Refining a nanobody against an Arm DNA-binding domain

A phenylalanine on a beta strand stands out at this site, flanked by a short loop and a helix rich in nonpolar side chains. It belongs to the target, an Arm DNA-binding domain-containing protein from Flavobacteriales, and the binder is a 118-residue nanobody. The structures and binding effects described here may be plausible, but all are computed and none is measured.

Target sequence: MEIHKLNLLFIISRSRTNKQGLAPINCRLTYKEQRKQFATGLFIKPIHWQNSEQRAHPPNEENNFINTQVSLIQKALFTFYSSKIRNKI

Starting nanobody: QVQLVETGGGLVQPGGSLKLSCAASGSILSNSNVGWYRQAPGKQRELVATMFLMGGTISEDSVKGRFTISRDNAKNTVYLQMNSLKPEDTAVYYCNAVTASGSGEEYWGQGTQVTVSS

Predicted complex (target, then binder):
Amino acid sequence: MEIHKLNLLFIISRSRTNKQGLAPINCRLTYKEQRKQFATGLFIKPIHWQNSEQRAHPPNEENNFINTQVSLIQKALFTFYSSKIRNKI
Amino acid sequence: QVQLVETGGGLVQPGGSLKLSCAASGSILSNSNVGWYRQAPGKQRELVATMFLMGGTISEDSVKGRFTISRDNAKNTVYLQMNSLKPEDTAVYYCNAVTASGSGEEYWGQGTQVTVSS
């Protein structure tokens, strides 16, 4: 059984910025060389997103909420895929 | 203390359908990432489907297109609609919730048995 790594990338869809100036955040998941993408349901002002850091900045109530949700999504997916990596069939 | 209680399991023939329900004793599901997991005898627990607080969903490839996770925050309930059931879907199905607050409190139900057999 091969060992596979989970890679996550949060992607801002700037072209889909709404009238409030908020762009949706999608999550791209790569596992076993397959790529899936899903809408997180989170929205951010594009100028607040630090793509290299994969987090919202500066610290404020809105951006802290976004970073908390991003962290929880990461934790959930890494936990699940770590279990699949350790399991042998 | 908050409790999750799964219902709706049972014995069903291949090709059949079941709808599982997970009711919470507190109003936690509207602020939680929720999910369904399953464990077959002698196997490790695996993710079936998860729904994040803001609506994003992920499901295991073998159930994609057949199983649908949903939630009704007004009823404080999470559902799993299972269609086109196969014998390999036989397992105990567990409901899970993780609060979206900073602490990330995790809750599990006690499970409901689903058996797919002719």
């Amino acid at each position: 059984m091969e060992i596979h790594k989970l890679n996550l990338l949060f992607i801002i869809s700037r072209s889909r910025t709404n009238k409030q100036g908020l762009a949706p955040i999608n999550c791209r998941l790569t596992y076993k060389e397959q790529r899936k993408q899903f809408a997180t349901g989170l929205f951010i002002k594009p100028i607040h997103w630090q793509n290299s850091e994969q987090r919202a900045h500066p610290p404020n109530e809105e951006n802290n909420f976004i970073n908390t949700q991003v962290s929880l999504i990461q934790k959930a997916l890494f936990t699940f895929y770590s279990s699949k990596i350790r399991n042998k069939i | 203390q908050v409790q999750l209680v799964e219902t709706g399991g049972g014995l069903v023939q291949p090709g059949g359908s079941l709808k599982l329900s997970c009711a919470a004793s507190g109003s936690i599901l509207s602020n939680s990432n929720v999910g369904w997991y399953r464990q077959a005898p002698g196997k490790q627990r695996e993710l079936v489907a998860t729904m994040f607080l803001m609506g994003g969903t992920i499901s295991e490839d073998s159930v994609k297109g057949r199983f649908t996770i949903s939630r009704d925050n007004a009823k404080n309930t999470v559902y799993l609609q299972m269609n086109s059931l196969k014998p390999e879907d036989t397992a105990v199905y567990y409901c899970n919730a993780v609060t979206a607050s900073g602490s990330g409190e995790e809750y599990w139900g006690q499970g409901t048995q689903v058996t797919v057999s002719s």

Numbering runs sequentially along each chain, without an antibody numbering scheme. That phenylalanine, target F38, initially meets binder F52 and I58 in CDR2. In the binder's framework, Y37 and L47 rest on target F80, and D61 forms a salt bridge with target K36. Each variant is made from, and compared with, the reference, meaning the best design so far. All mutations are in the binder.

1. What does G55Q/G56P/A100H do? The two CDR2 glycines graze target T40, with G56 also near F38 and A39, while A100 in CDR3 brushes target T68, Q69 and L72. Result: The variant is expected to reduce affinity and has no reliable pose. Proline removes a backbone NH and restricts the loop, a possible cause, but three simultaneous mutations leave the blame unassigned.

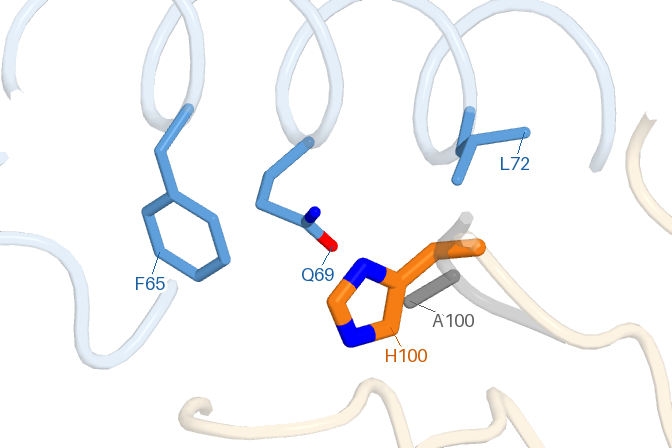
A100H overlaid on the reference pose near target F65, Q69 and L72, with the old side chain gray, the new one orange and target residues blue. Only one of the repeated predictions is pictured each time, with dashes for its possible hydrogen bonds; the text counts only contacts that most of the models share.

2. Binder V98, in CDR3, has no steady contact with the target. What happens with the longer side chain of V98M? Result: Predicted affinity is about the same, so the reference stays. Methionine reaches K75 and A76 on the target helix, but a new contact does not guarantee a gain.

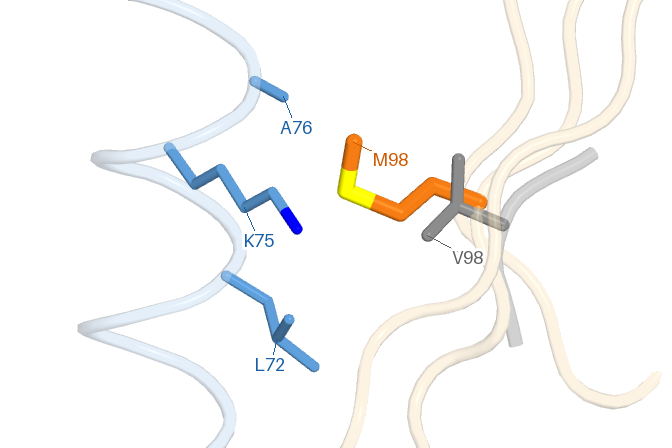
V98M beside target L72, K75 and A76.

3. How does V98M/G104Y fare, given that neither CDR3 residue touches the target consistently? Result: Again, little change in affinity is expected, and neither mutation is kept. M98 lies against target A76 and Y104 against K75, apparently adding too little to matter.

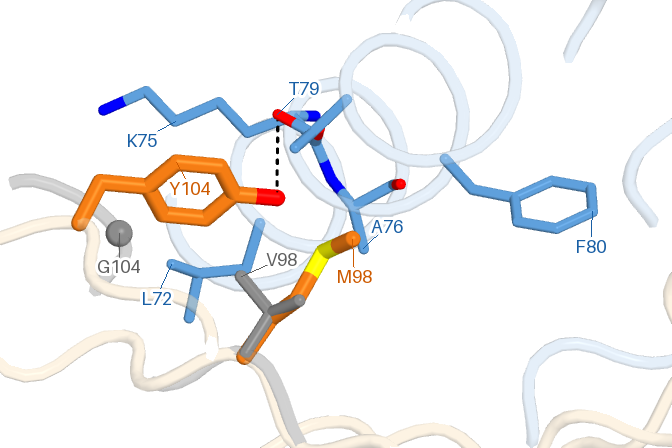
G104Y and V98M near target L72, K75, A76, T79 and F80, with the old binder overlaid on the new pose.

4. N33E/L53I/T99G alters all three CDRs. Binder N33 and T99 skim target L72, and L53 skims target Q69. Do such light contacts matter? Result: These mutations are expected to reduce affinity, and the binder finds no dependable placement. A charge beside a leucine, a reshaped side chain or a looser CDR3 could each contribute.

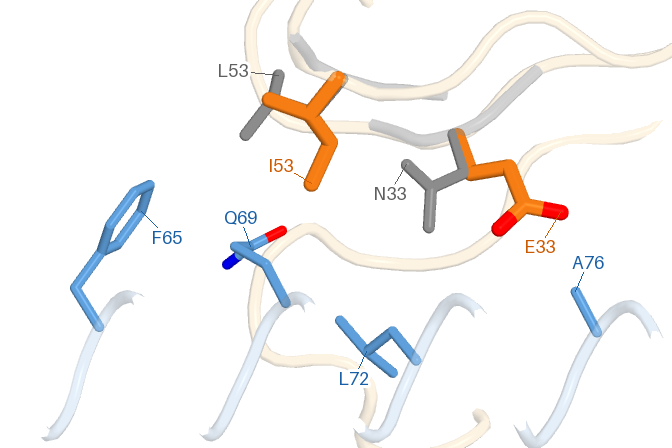
N33E and L53I overlaid on the reference pose near target F65, Q69, L72 and A76.

5. What about L53I alone, which swaps a leucine at the edge of target Q69 for its isomer? Result: Even this is expected to reduce affinity, leaving the pose uncertain. The faint original contact does not explain it, though isoleucine's shape may fit poorly in this part of CDR2.

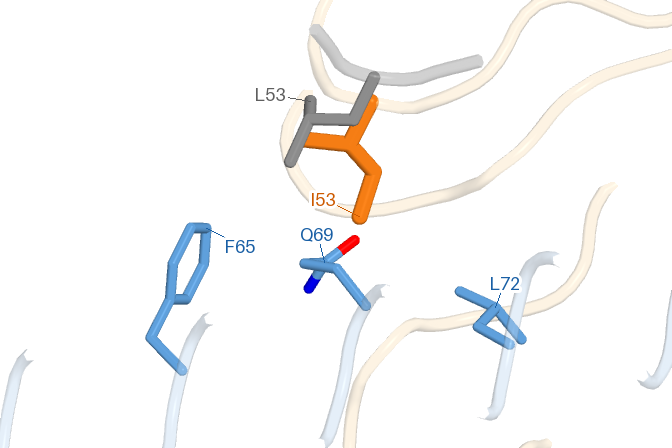
L53I near target F65, Q69 and L72.

6. Binder T99 only brushes target L72. What follows when T99I replaces its hydroxyl with a nonpolar group? Result: The mutation is expected to enhance affinity greatly, and the variant becomes the reference. I99 still hardly meets L72, so direct contact cannot account for the gain. Elsewhere, binder G56 gains a backbone-to-backbone hydrogen bond with target T40, while binder F52 loses its packing on target L77. Isoleucine may steady CDR3 and so adjust how the whole nanobody sits.

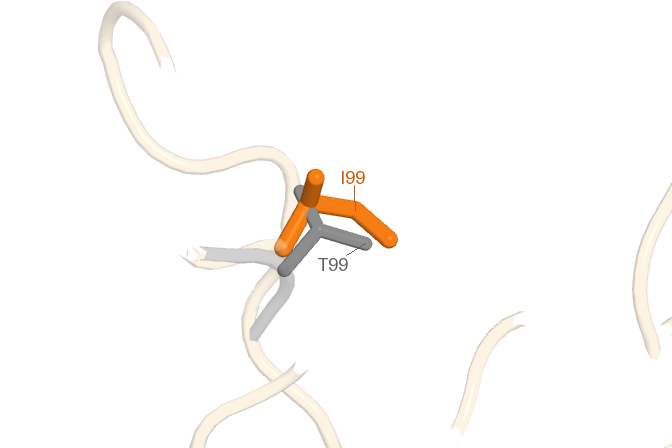
T99I, with no target residue close enough to be drawn.

7. Binder F52 packs against target F38 and I73, G56 bonds to the backbone of target T40, and S103 grazes target K75. How does F52R/G56S/S103D affect binding? Result: It is expected to reduce affinity sharply, and no convincing pose emerges. Arginine would put a charge against a nonpolar patch and serine might crowd the target loop, but their effects cannot be separated.

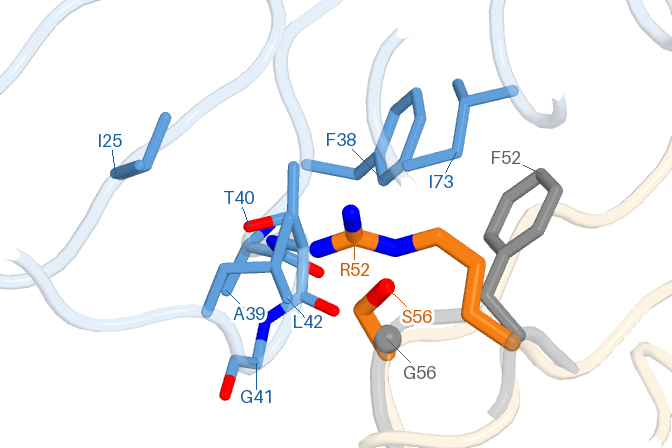
F52R and G56S overlaid on the reference pose near target F38, A39, T40, G41 and I73.

8. What comes of I58L/V98M, where I58 rests on target F38 and V98 lacks a steady partner? Result: The pair is expected to enhance affinity, and both mutations join T99I in the reference. L58 keeps the F38 contact, and M98 spreads over target L72, K75 and A76, which suits a flexible nonpolar chain. V98M made little difference earlier, so the gain may come from L58, from the pairing, or from methionine in the presence of I99.

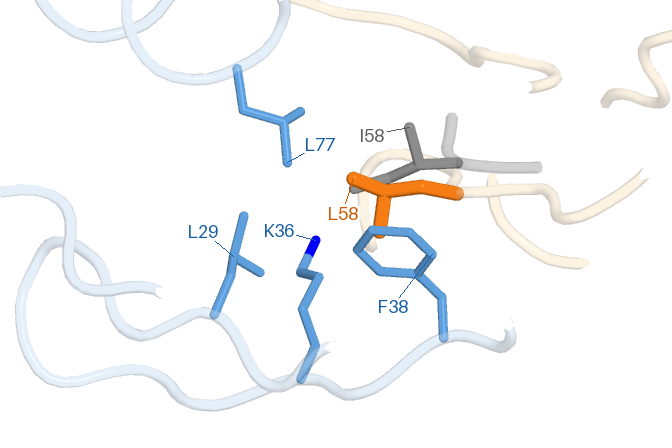
I58L beside target L29, K36, F38 and L77.

9. In this reference, binder G56 lies lightly along target A39, T40 and G41. What does G56M do there? Result: A large loss of affinity is predicted, with no trustworthy pose. This single mutation suggests that the position lacks room for a side chain, or needs a backbone conformation that glycine adopts most easily.

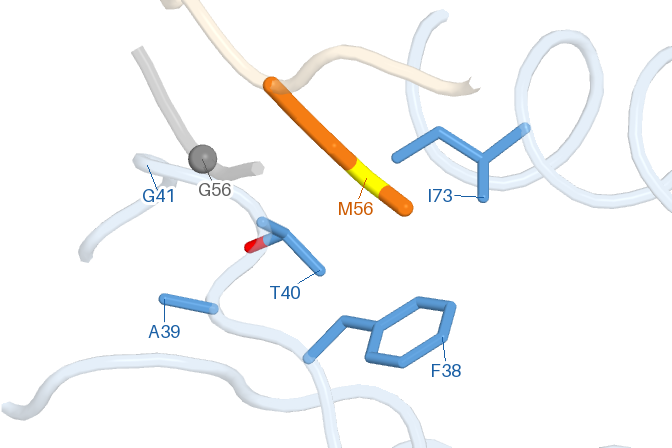
G56M near target F38, A39, T40, G41 and I73.

10. Binder M54 covers target G41, L42 and F65, while A100 and G104 make backbone hydrogen bonds to target Q69 and K75, respectively. How does M54A/A100S/G104Y compare? Result: The combination is expected to reduce affinity and is set aside. A54 keeps G41 and L42 but misses F65. S100 packs on target L72, Y104 on K75, and binder L53 on Q69. The two backbone bonds disappear, as does one from binder S103 to K75, and the new packing may not compensate.

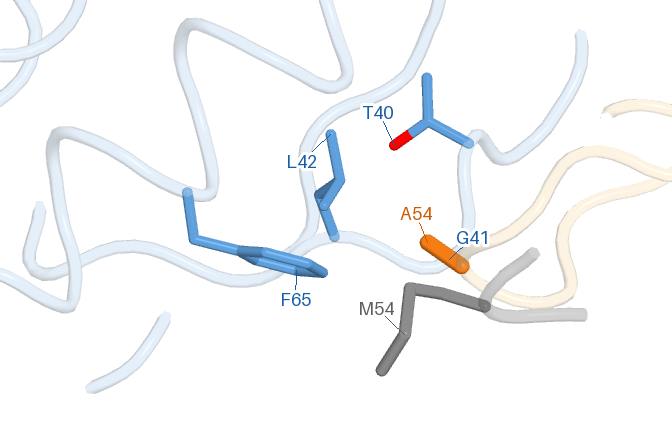
M54A beside target T40, G41, L42 and F65.

11. What is the effect of G56S/S101A/G104N? Binder G56 borders target A39 to G41, S101 grazes target T68 and L72, and the G104 backbone bonds to target K75. Result: Predicted affinity falls steeply, and the complex cannot be placed reliably. Losing G56 is a reasonable suspect after G56M, although the CDR3 mutations may also contribute.

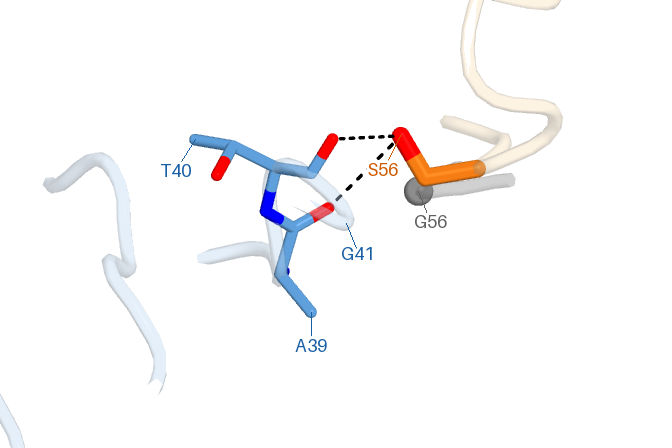
G56S near target A39, T40 and G41.

12. Binder F52 sits against target F38, I73 and L77, whereas S101 just reaches target T68 and L72. What does F52L/S101N bring? Result: This variant is expected to reduce affinity greatly and has no settled pose. Leucine stays nonpolar but may not fill the space of an aromatic ring. S101N prevents a firm attribution.

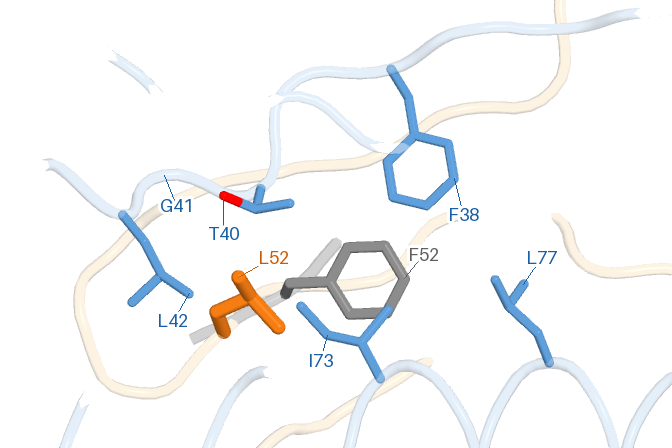
F52L near target F38, T40, G41, L42, I73 and L77.

13. Binder L53 packs on target F65, M54 on target G41, L42 and F65, and G104 bonds through its backbone to target K75. Where does L53T/M54A/G104Y lead? Result: It is expected to enhance affinity, and all three mutations enter the reference. T53 packs against target Q69 and hydrogen-bonds to it, A54 retains G41 and L42, and Y104 covers target S71, L72 and K75. Binder N33 now packs on L72, while binder A100 and S103 lose their backbone bonds. Variant 10 shares M54A/G104Y, so the difference lies in adding L53T, omitting A100S, or both. Threonine's hydroxyl plausibly suits the glutamine amide in a way that isoleucine cannot.

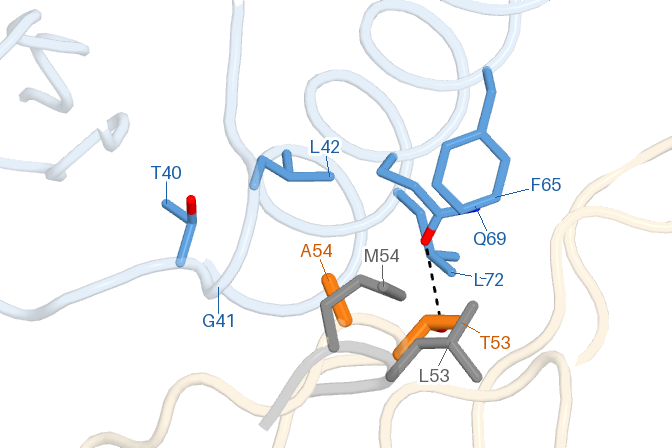
M54A and L53T beside target G41, L42, F65 and Q69.

14. Binder L58 now lies against target K36 and F38. What if L58R puts a positive charge there? Result: Affinity is expected to drop markedly, and no credible pose remains. Arginine probably repels the lysine and fits the phenylalanine patch less well than leucine or isoleucine.

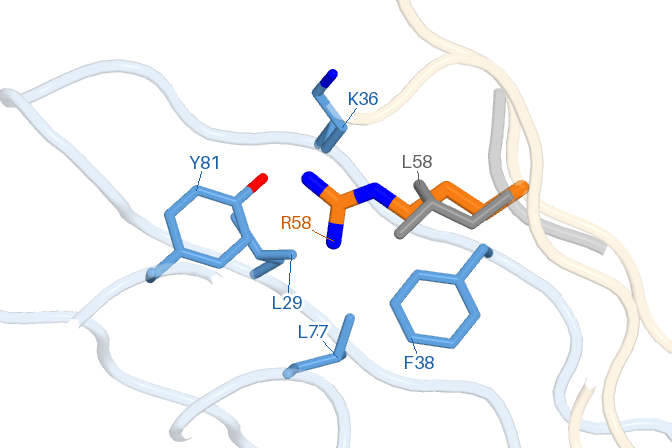
L58R overlaid on the reference pose near target L29, K36, F38, L77 and Y81.

15. How is a positive charge received in A100K, where alanine only skims target T68 and L72? Result: Predicted affinity is essentially unchanged, and the reference keeps A100. Lysine touches the same two residues just as lightly, suggesting that its charged tip can stay in solvent.

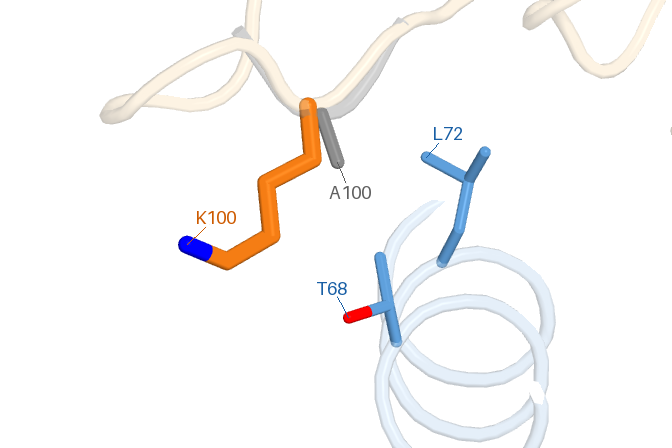
A100K near target T68 and L72.

16. Binder G56 again shares a backbone hydrogen bond with target T40. What does an aromatic ring do here, in G56F? Result: The mutation is expected to reduce affinity severely, leaving the pose unresolved. Like methionine, phenylalanine probably interferes with the close approach of the two backbones.

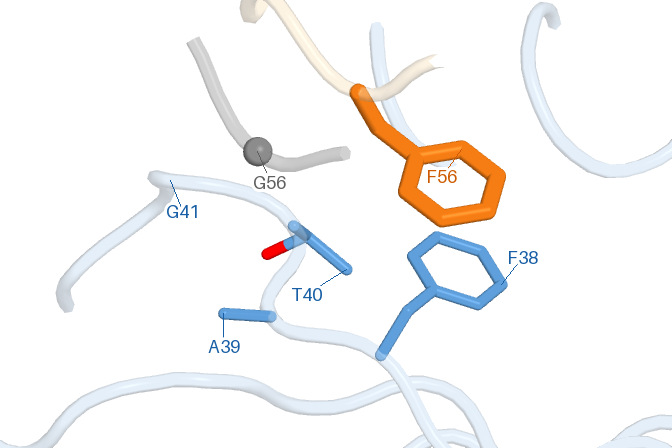
G56F near target F38, A39, T40 and G41.

17. G56D/S59L/Y104N replaces the glycine bonded to target T40, a serine grazing target K36, and the tyrosine covering target S71, L72 and K75. What is the net effect? Result: Much weaker binding is predicted, without a reliable pose. The loss fits the pattern at G56, though giving up the tyrosine's broad surface or changing S59 could add to it.

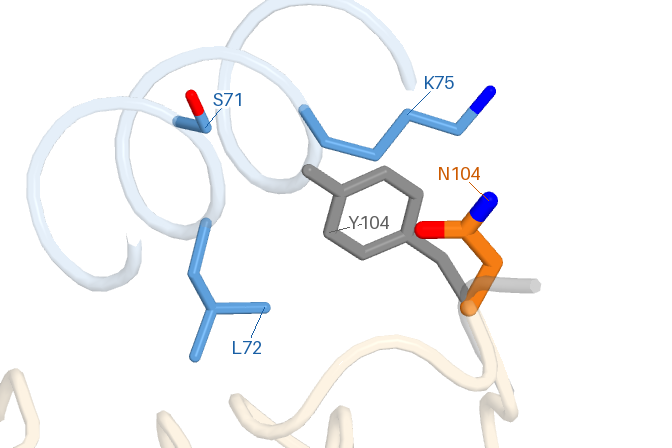
Y104N overlaid on the reference pose near target S71, L72 and K75.

18. Binder G55 brushes target T40, A100 brushes target T68 and L72, and Y104 rests on target S71, L72 and K75. How does G55E/A100V/Y104R fare? Result: The variant is expected to reduce affinity greatly, and its placement is uncertain. Arginine beside target K75 may be repelled, and glutamate may strain the CDR2 turn, but no mutation is tested alone.

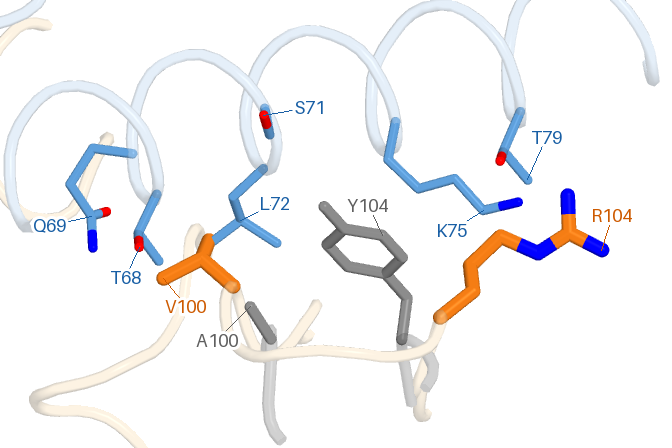
Y104R and A100V overlaid on the reference pose near target T68, Q69, S71, L72, K75 and T79.

The best design is variant 13, which carries L53T/M54A/I58L/V98M/T99I/G104Y. Its modelled interface is confident, and it is expected to bind far more tightly than the starting nanobody.

Final nanobody: QVQLVETGGGLVQPGGSLKLSCAASGSILSNSNVGWYRQAPGKQRELVATMFTAGGTLSEDSVKGRFTISRDNAKNTVYLQMNSLKPEDTAVYYCNAMIASGSYEEYWGQGTQVTVSS

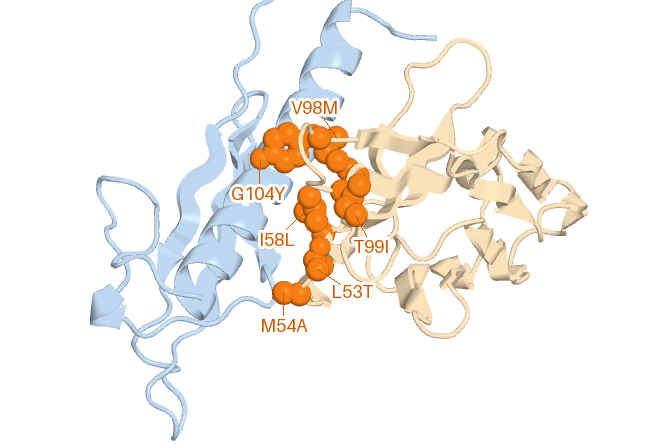
The whole final complex, with the target pale blue, the binder pale orange and the side chains that differ from the start shown as orange spheres.

Against this target, the predictions favor nonpolar cover for F38, supplied by aromatic binder F52, which also meets target I73, and by aliphatic L58. They favor glycine at binder position 56, whose backbone bonds to target T40. Beside it, A54 suffices against target G41 and L42 in the best design, and small, polar T53 pairs with target Q69.

Along the target helix, the favored design spreads binder M98 and Y104 over L72 and K75, with N33 also on L72, although these gains arise only in combinations. Isoleucine at binder position 99 gives the clearest single predicted improvement despite minimal contact. The framework completes the interface: binder Y37 and L47 pack on target F80, acidic E60 and D61 pair with target K36, and Q44 bonds to the backbone of target K84.

The predictions argue against replacing binder G56, placing arginine at 58 or using isoleucine at 53. With less certainty, since these mutations come only in groups, they also discourage replacing F52, G55 or Y104.